Student: The target is a putative transcriptional regulator from Lewinellaceae, possibly just one domain of it: MQSPPTASELAILQLLWDNGPLTVRQVHDALSEEKEVGYTTTLKTMQVMLDRGFLTREAQGRGHIYAAAIAKEDTQDKLLDNFLDRTFGGSVKGLVMRALGNRKASRKDIQELKALIDRLENEDQ

The starting design is an 87-residue minibinder: SIEEEAEVFLYIVFDAMAKGLKAVASLRRRRRRAGRSRRGRRLARRERLVRQRLEILVRAAEQVMREFGAPPDVRRRFAALKRRVES

Where do they meet?

Tutor: On a mostly helical site. Binder helix 1 lies against target L10, L79, L80 and F83, while helix 2 reaches target F88, A99 and I117. Every structure and every effect on binding here is a model's prediction, not a measurement. Each design is built on, and compared with, the best so far, called the reference.

Student: Take R59→L in helix 2 and D73→F in helix 3. The old residues only graze target E121 and K35, respectively. What happens?

Tutor: The design ranks higher and becomes the reference. The binder shifts, with L59 against target R103 and F73 against target E34 and K35. The nonpolar newcomers may suit the carbon stems of these charged side chains, though neither change can be credited alone.

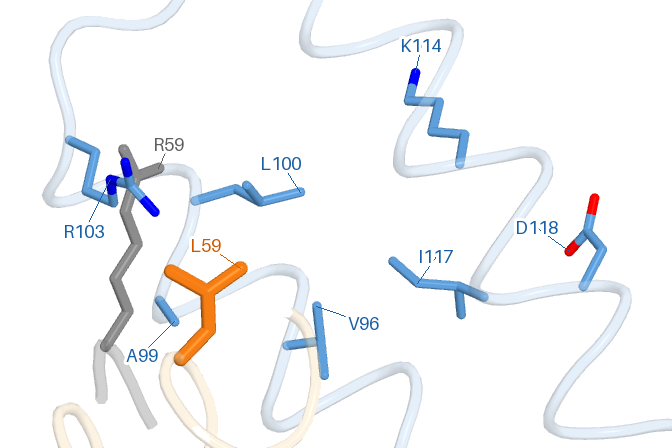
R59→L near target R103 and I117, with the old side chain gray, the new one orange and target residues blue. The close-ups each come from a single predicted structure, whose polar contacts are dashed; only those that persist from model to model count as bonds in the text.

Student: What about L49→I and L59→F in helix 2? L49 brushes target R119, and L59 rests on target R103.

Tutor: Computed binding goes down. I49 meets target A105 and I110, and F59 meets target L120. The binder moves and helix 1 loses its hydrogen bond to target A7, which may offset the new packing.

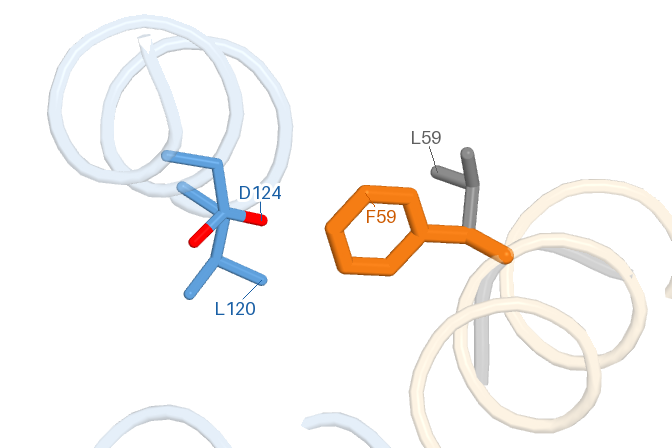
L59→F near target L120 and D124, with the old binder overlaid on the new pose.

Student: And I12→P with Q52→V? I12, in helix 1, nestles among target L10, Q76, L79 and L80; Q52, in helix 2, touches target L116.

Tutor: It ranks far lower, and the binder cannot be placed reliably. Proline lacks the backbone hydrogen bond donor a helix needs, so it probably distorts helix 1, though V52 may contribute.

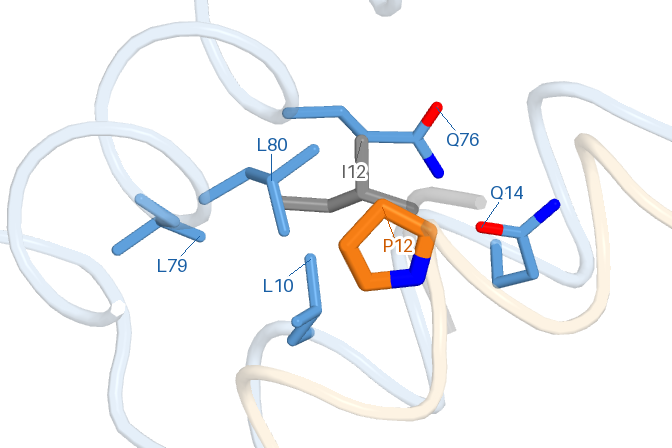
I12→P beside target L10, Q76, L79 and L80.

Student: How do Q52→H and L59→S fare, replacing the partners of target L116 and R103?

Tutor: The modelled interaction gets weaker. In a shifted pose, H52 just reaches target I110 and S59 has no consistent partner. Serine may be too small and polar to replace leucine's packing.

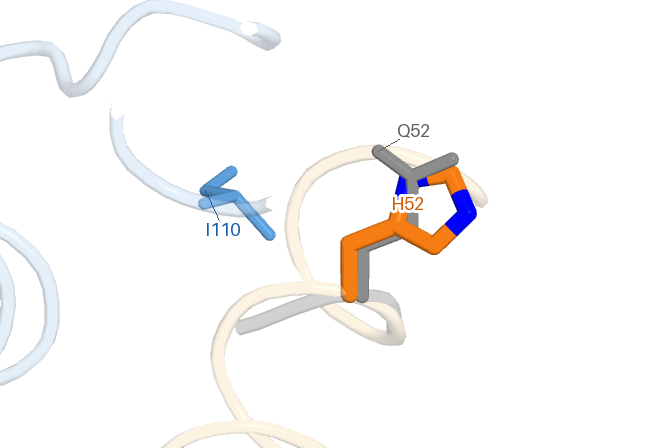
Q52→H near target I110, with the old binder overlaid on the new pose.

Student: Consider I12→M and F73→G. I12 sits among the target's leucines, and F73 lies on target E34 and K35.

Tutor: Computed binding drops sharply, leaving no trustworthy pose to inspect. Flexible methionine may fit less well than branched isoleucine, while glycine removes the ring and could loosen helix 3.

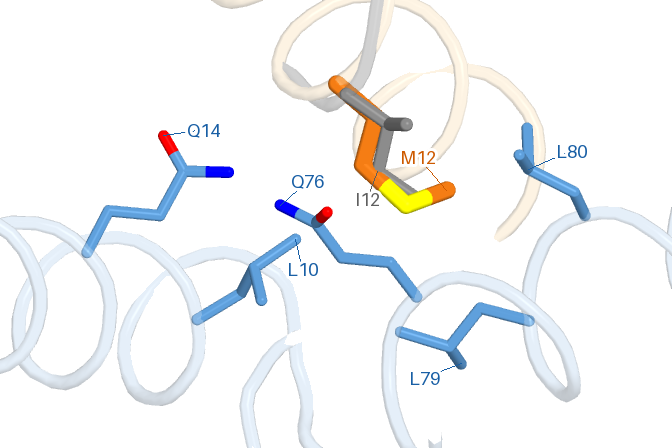
I12→M beside target L10, Q76, L79 and L80.

Student: What of E7→F and Y11→F in helix 1? Both old residues touch target A7; Y11 also meets target L10 and has a backbone hydrogen bond with target Q14.

Tutor: This design underperforms badly in silico. F7 still touches target A7, and F11 lies against target L10, A11 and Q14. The hydrogen bonds at binder positions 4 and 11 disappear, as does binder R53's salt bridge, although binder D15 gains a hydrogen bond to target Q14. The lost polar contacts may explain some of the drop.

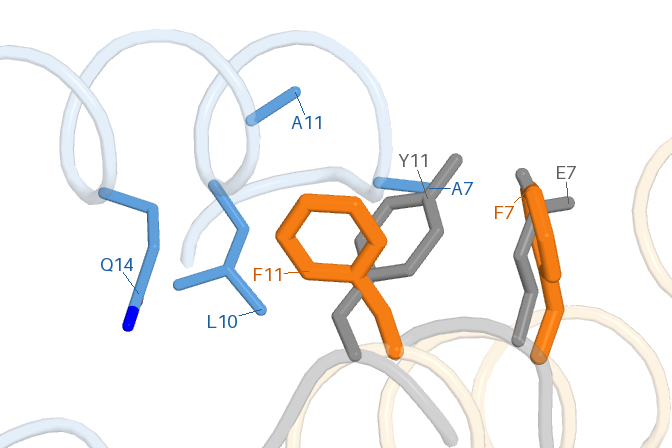
Y11→F and E7→F with target A7, L10, A11 and Q14.

Student: And F68→W with F73→H? F68, in helix 2, contacts target F83, T87 and F88, while F73 covers target E34 and K35.

Tutor: It ranks lower. The binder shifts, W68 keeps only target F83, and H73 keeps only target K35. Both replacements are aromatic, so ring size and polarity probably matter too.

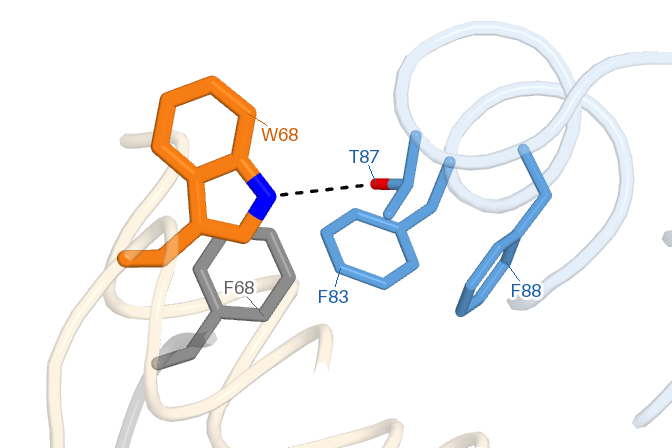
F68→W beside target F83, T87 and F88.

Student: Suppose that same residue changes as F68→L, together with E5→T. E5, in helix 1, touches target F83 and forms a salt bridge with target R86.

Tutor: The modelled interaction gets much weaker, with no dependable placement. Threonine cannot make the salt bridge and leucine offers less surface than phenylalanine, so both helices may lose their hold around target F83.

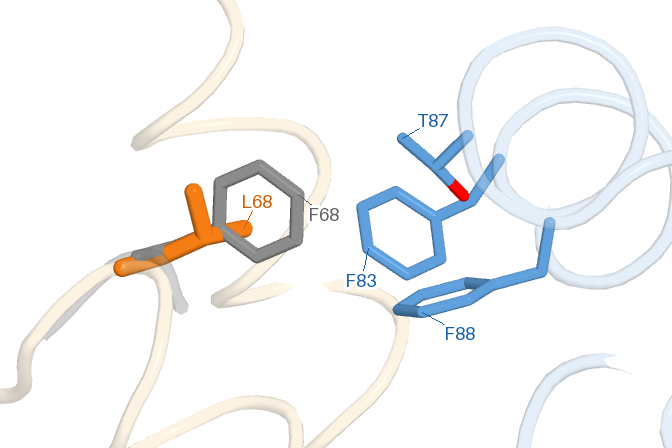
F68→L near target F83, T87 and F88, with the variant overlaid on the earlier pose.

Student: What do R53→H and R66→W do in helix 2? R53 pairs with target E123, and R66 leans on target N102.

Tutor: The ranking is about unchanged, so the reference stays. H53 trades the salt bridge for packing against target L120, and W66 only skims target N102. That salt bridge seems replaceable.

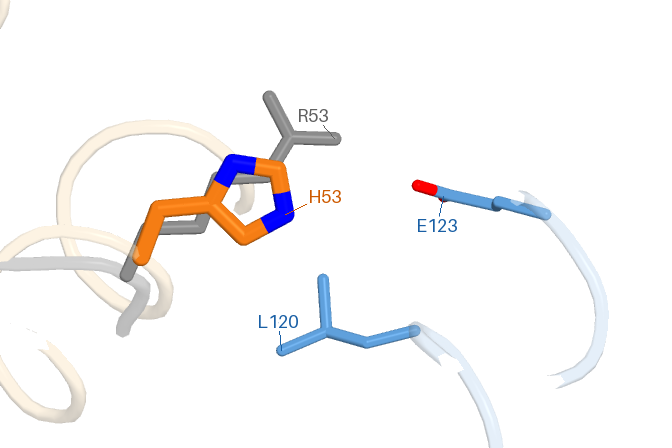
R53→H near target L120 and E123.

Student: How about F9→R and D15→E in helix 1? F9 sits among target L80, F83, L84 and L95. D15 pairs with target K72 but lies near the like-charged target D18.

Tutor: Computed binding falls steeply, and no clear pose emerges. Burying arginine's charge in a hydrophobic pocket is the likely cost, although E15's effect cannot be separated.

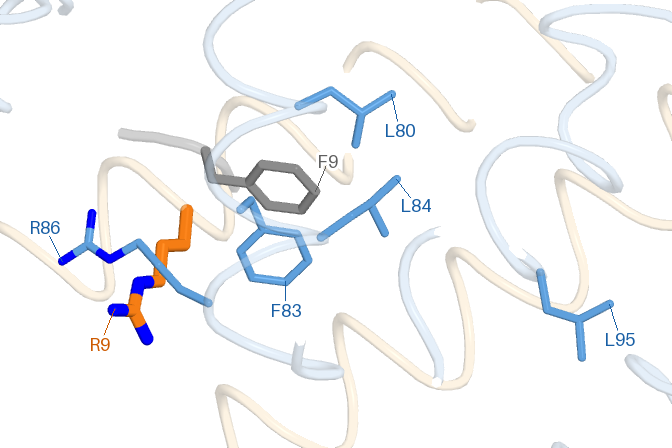
F9→R among target L80, F83, L84 and L95.

Student: Then F9→M in that pocket, with F73→W at the contact with target E34 and K35?

Tutor: That ranks far lower, with the binder's position uncertain. Hydrophobicity alone seems insufficient: the pocket may need phenylalanine's flat ring, tryptophan may be too bulky at 73, or both.

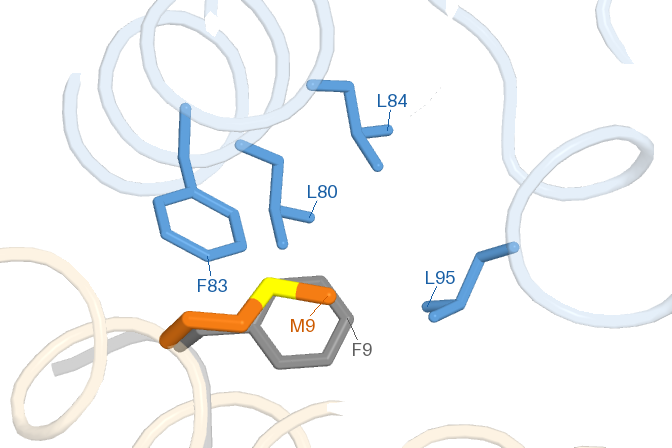
F9→M among target L80, F83, L84 and L95.

Student: What about E4→D and Q52→A? E4, in helix 1, hydrogen-bonds to the backbone of target A7, and Q52 rests on target L116.

Tutor: This outperforms the reference in silico and replaces it. D4 and A52 both preserve those contacts, while binder Y11 loses its hydrogen bond with target Q14. The contacts don't explain the gain. Perhaps shorter side chains give up less freedom on binding, or alanine steadies helix 2.

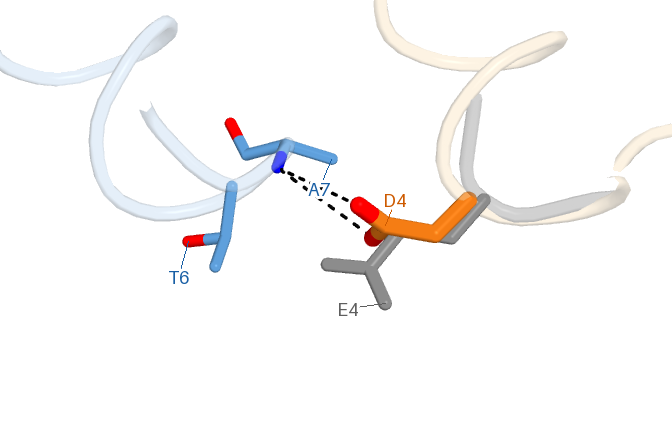
E4→D beside target T6 and A7.

Student: And V8→A with R53→K? V8, in helix 1, touches target A7, L10 and L79. R53 now lies on target L120 as well as pairing with target E123.

Tutor: Computed binding goes up, making this the reference. A8 touches only target A7, but binder D4 gains packing against target T6 and A7, and binder Y11 against target A11. K53 keeps target L120 and switches its salt bridge to target D124. Alanine may let helix 1 settle closer, though the new charge pair could matter as much.

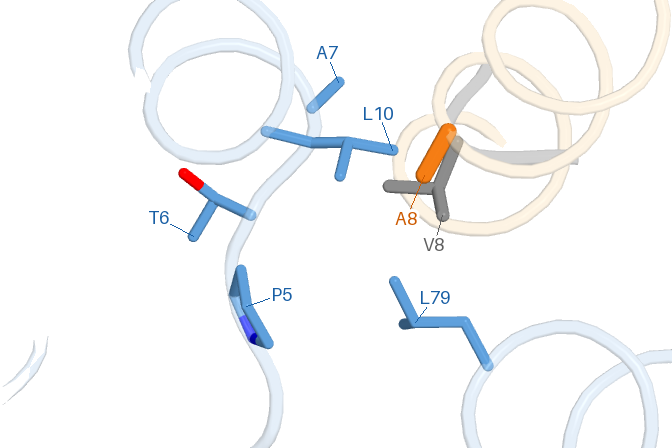
V8→A near target T6, A7, L10 and L79.

Student: What follows from Y11→R and F73→E? Y11 covers target A7, L10 and A11, and F73 still meets target E34 and K35.

Tutor: The design ranks much lower. R11 keeps target A11 and makes a backbone hydrogen bond with target Q14, while E73 forms a salt bridge with target K35. The pose shifts, and binder F9 loses target L95. The new polar contacts apparently cannot replace the aromatic packing.

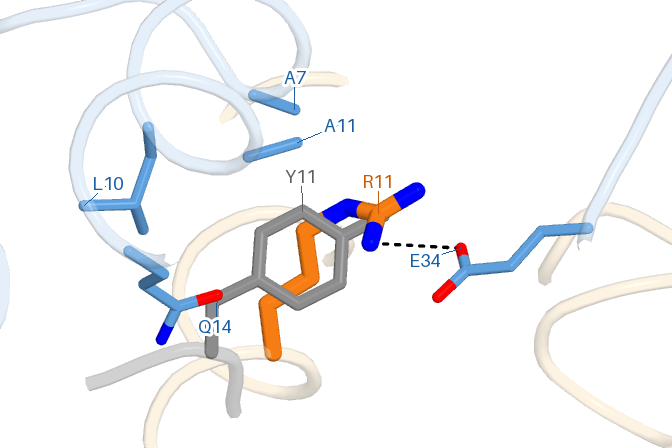
Y11→R near target A7, L10, A11 and Q14.

Student: Consider K53→V and F68→M. K53 contacts target L120 and D124; F68 contacts target F83, T87 and F88.

Tutor: The modelled interaction weakens. Both keep their packing partners, but the salt bridge goes and binder F9 loses target L84. Since histidine was tolerated at 53 without a bridge, valine's poor helix preference or the missing ring at 68 may matter more.

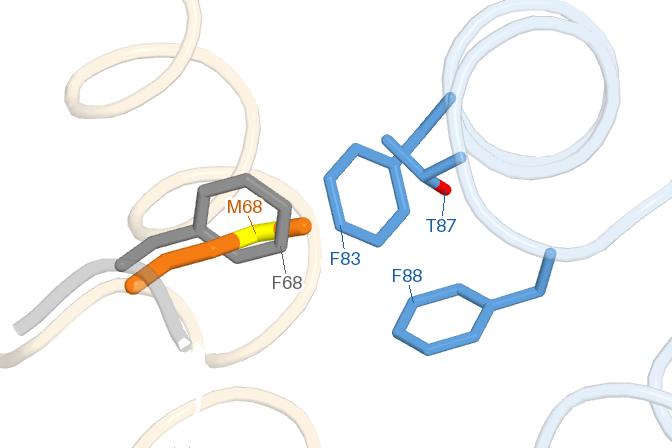
F68→M beside target F83, T87 and F88.

Student: And F9→W with K53→M? F9 fills the pocket of target L80, F83, L84 and L95, and K53 pairs with target D124.

Tutor: It underperforms by a wide margin in silico. W9 loses target L84, and M53 touches target L120 without a salt bridge. These modest differences don't fully explain the drop, but tryptophan may be the wrong shape for the pocket.

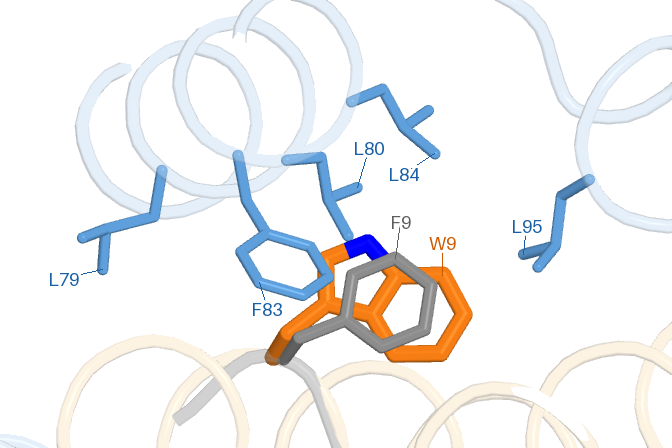
F9→W among target L80, F83, L84 and L95.

Student: How do I56→R and R66→E fare in helix 2? I56 lies against target I117, and R66 against target N102.

Tutor: Computed binding goes down. R56 meets target L113 instead, and E66 finds no lasting partner. Binder A52 loses target L116, while binder L59 and E62 both lose target R103, suggesting that the new charges unsettle this stretch of helix 2.

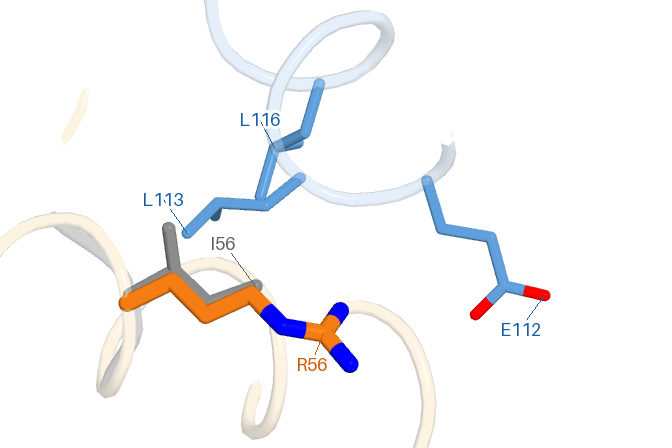
I56→R near target E112, L113 and L116, with the old binder overlaid on the new pose.

Student: What about A8→M with Y11→R? A8 touches target A7, and Y11 spans target A7, L10 and A11.

Tutor: It ranks lower. M8 reaches target T6, A7, L10 and L79. R11 keeps target A11, adding a backbone hydrogen bond with target Q14 and a salt bridge with target E34, while binder D4 loses target T6. Both designs with R11 fall behind, which suggests that tyrosine suits this surface better, though neither isolates the change.

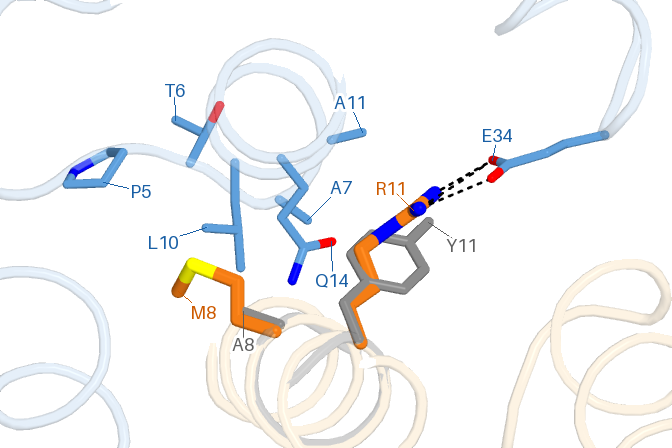
Y11→R and A8→M near target T6, A7, L10, Q14 and E34.

Student: Which design comes out best overall?

Tutor: The one carrying E4→D, V8→A, Q52→A, R53→K, R59→L and D73→F. It ranks far higher than the start, and its interface is confidently predicted: SIEDEAEAFLYIVFDAMAKGLKAVASLRRRRRRAGRSRRGRRLARRERLVRAKLEILVLAAEQVMREFGAPPFVRRRFAALKRRVES

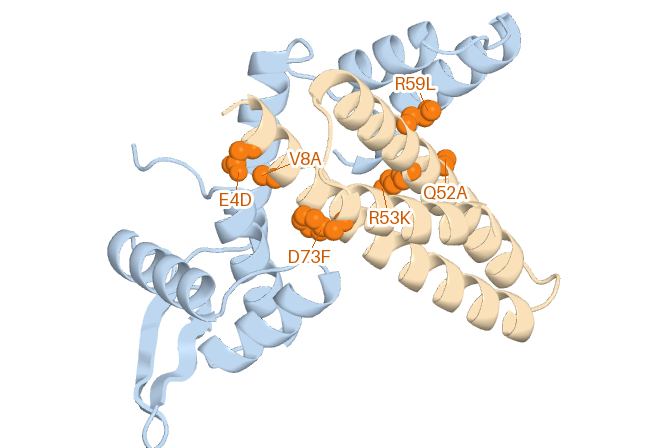
The final complex, with the target pale blue, the binder pale orange and side chains that differ from the start as orange spheres.

Student: So what does this target want from a binder?

Tutor: The changes come in pairs, so individual preferences are inferred. The predictions favor a closely fitted hydrophobic core: phenylalanine at binder position 9 among target L80, F83, L84 and L95, isoleucine at 12 against target L10 and L79, and phenylalanine at 68 on target F83 and F88. Near target A7, they favor tyrosine at 11, with short side chains such as aspartate at 4 and alanine at 8.

Further out, they favor nonpolar packing from binder A52, I56, L59 and F73, bordered by salt bridges from binder E5, K53 and E62 to target R86, D124 and R103, respectively. They disfavor proline or glycine at helical contacts, charges in place of the packing residues at 9, 11, 56 and 73, and either larger or more flexible substitutes for the core phenylalanines.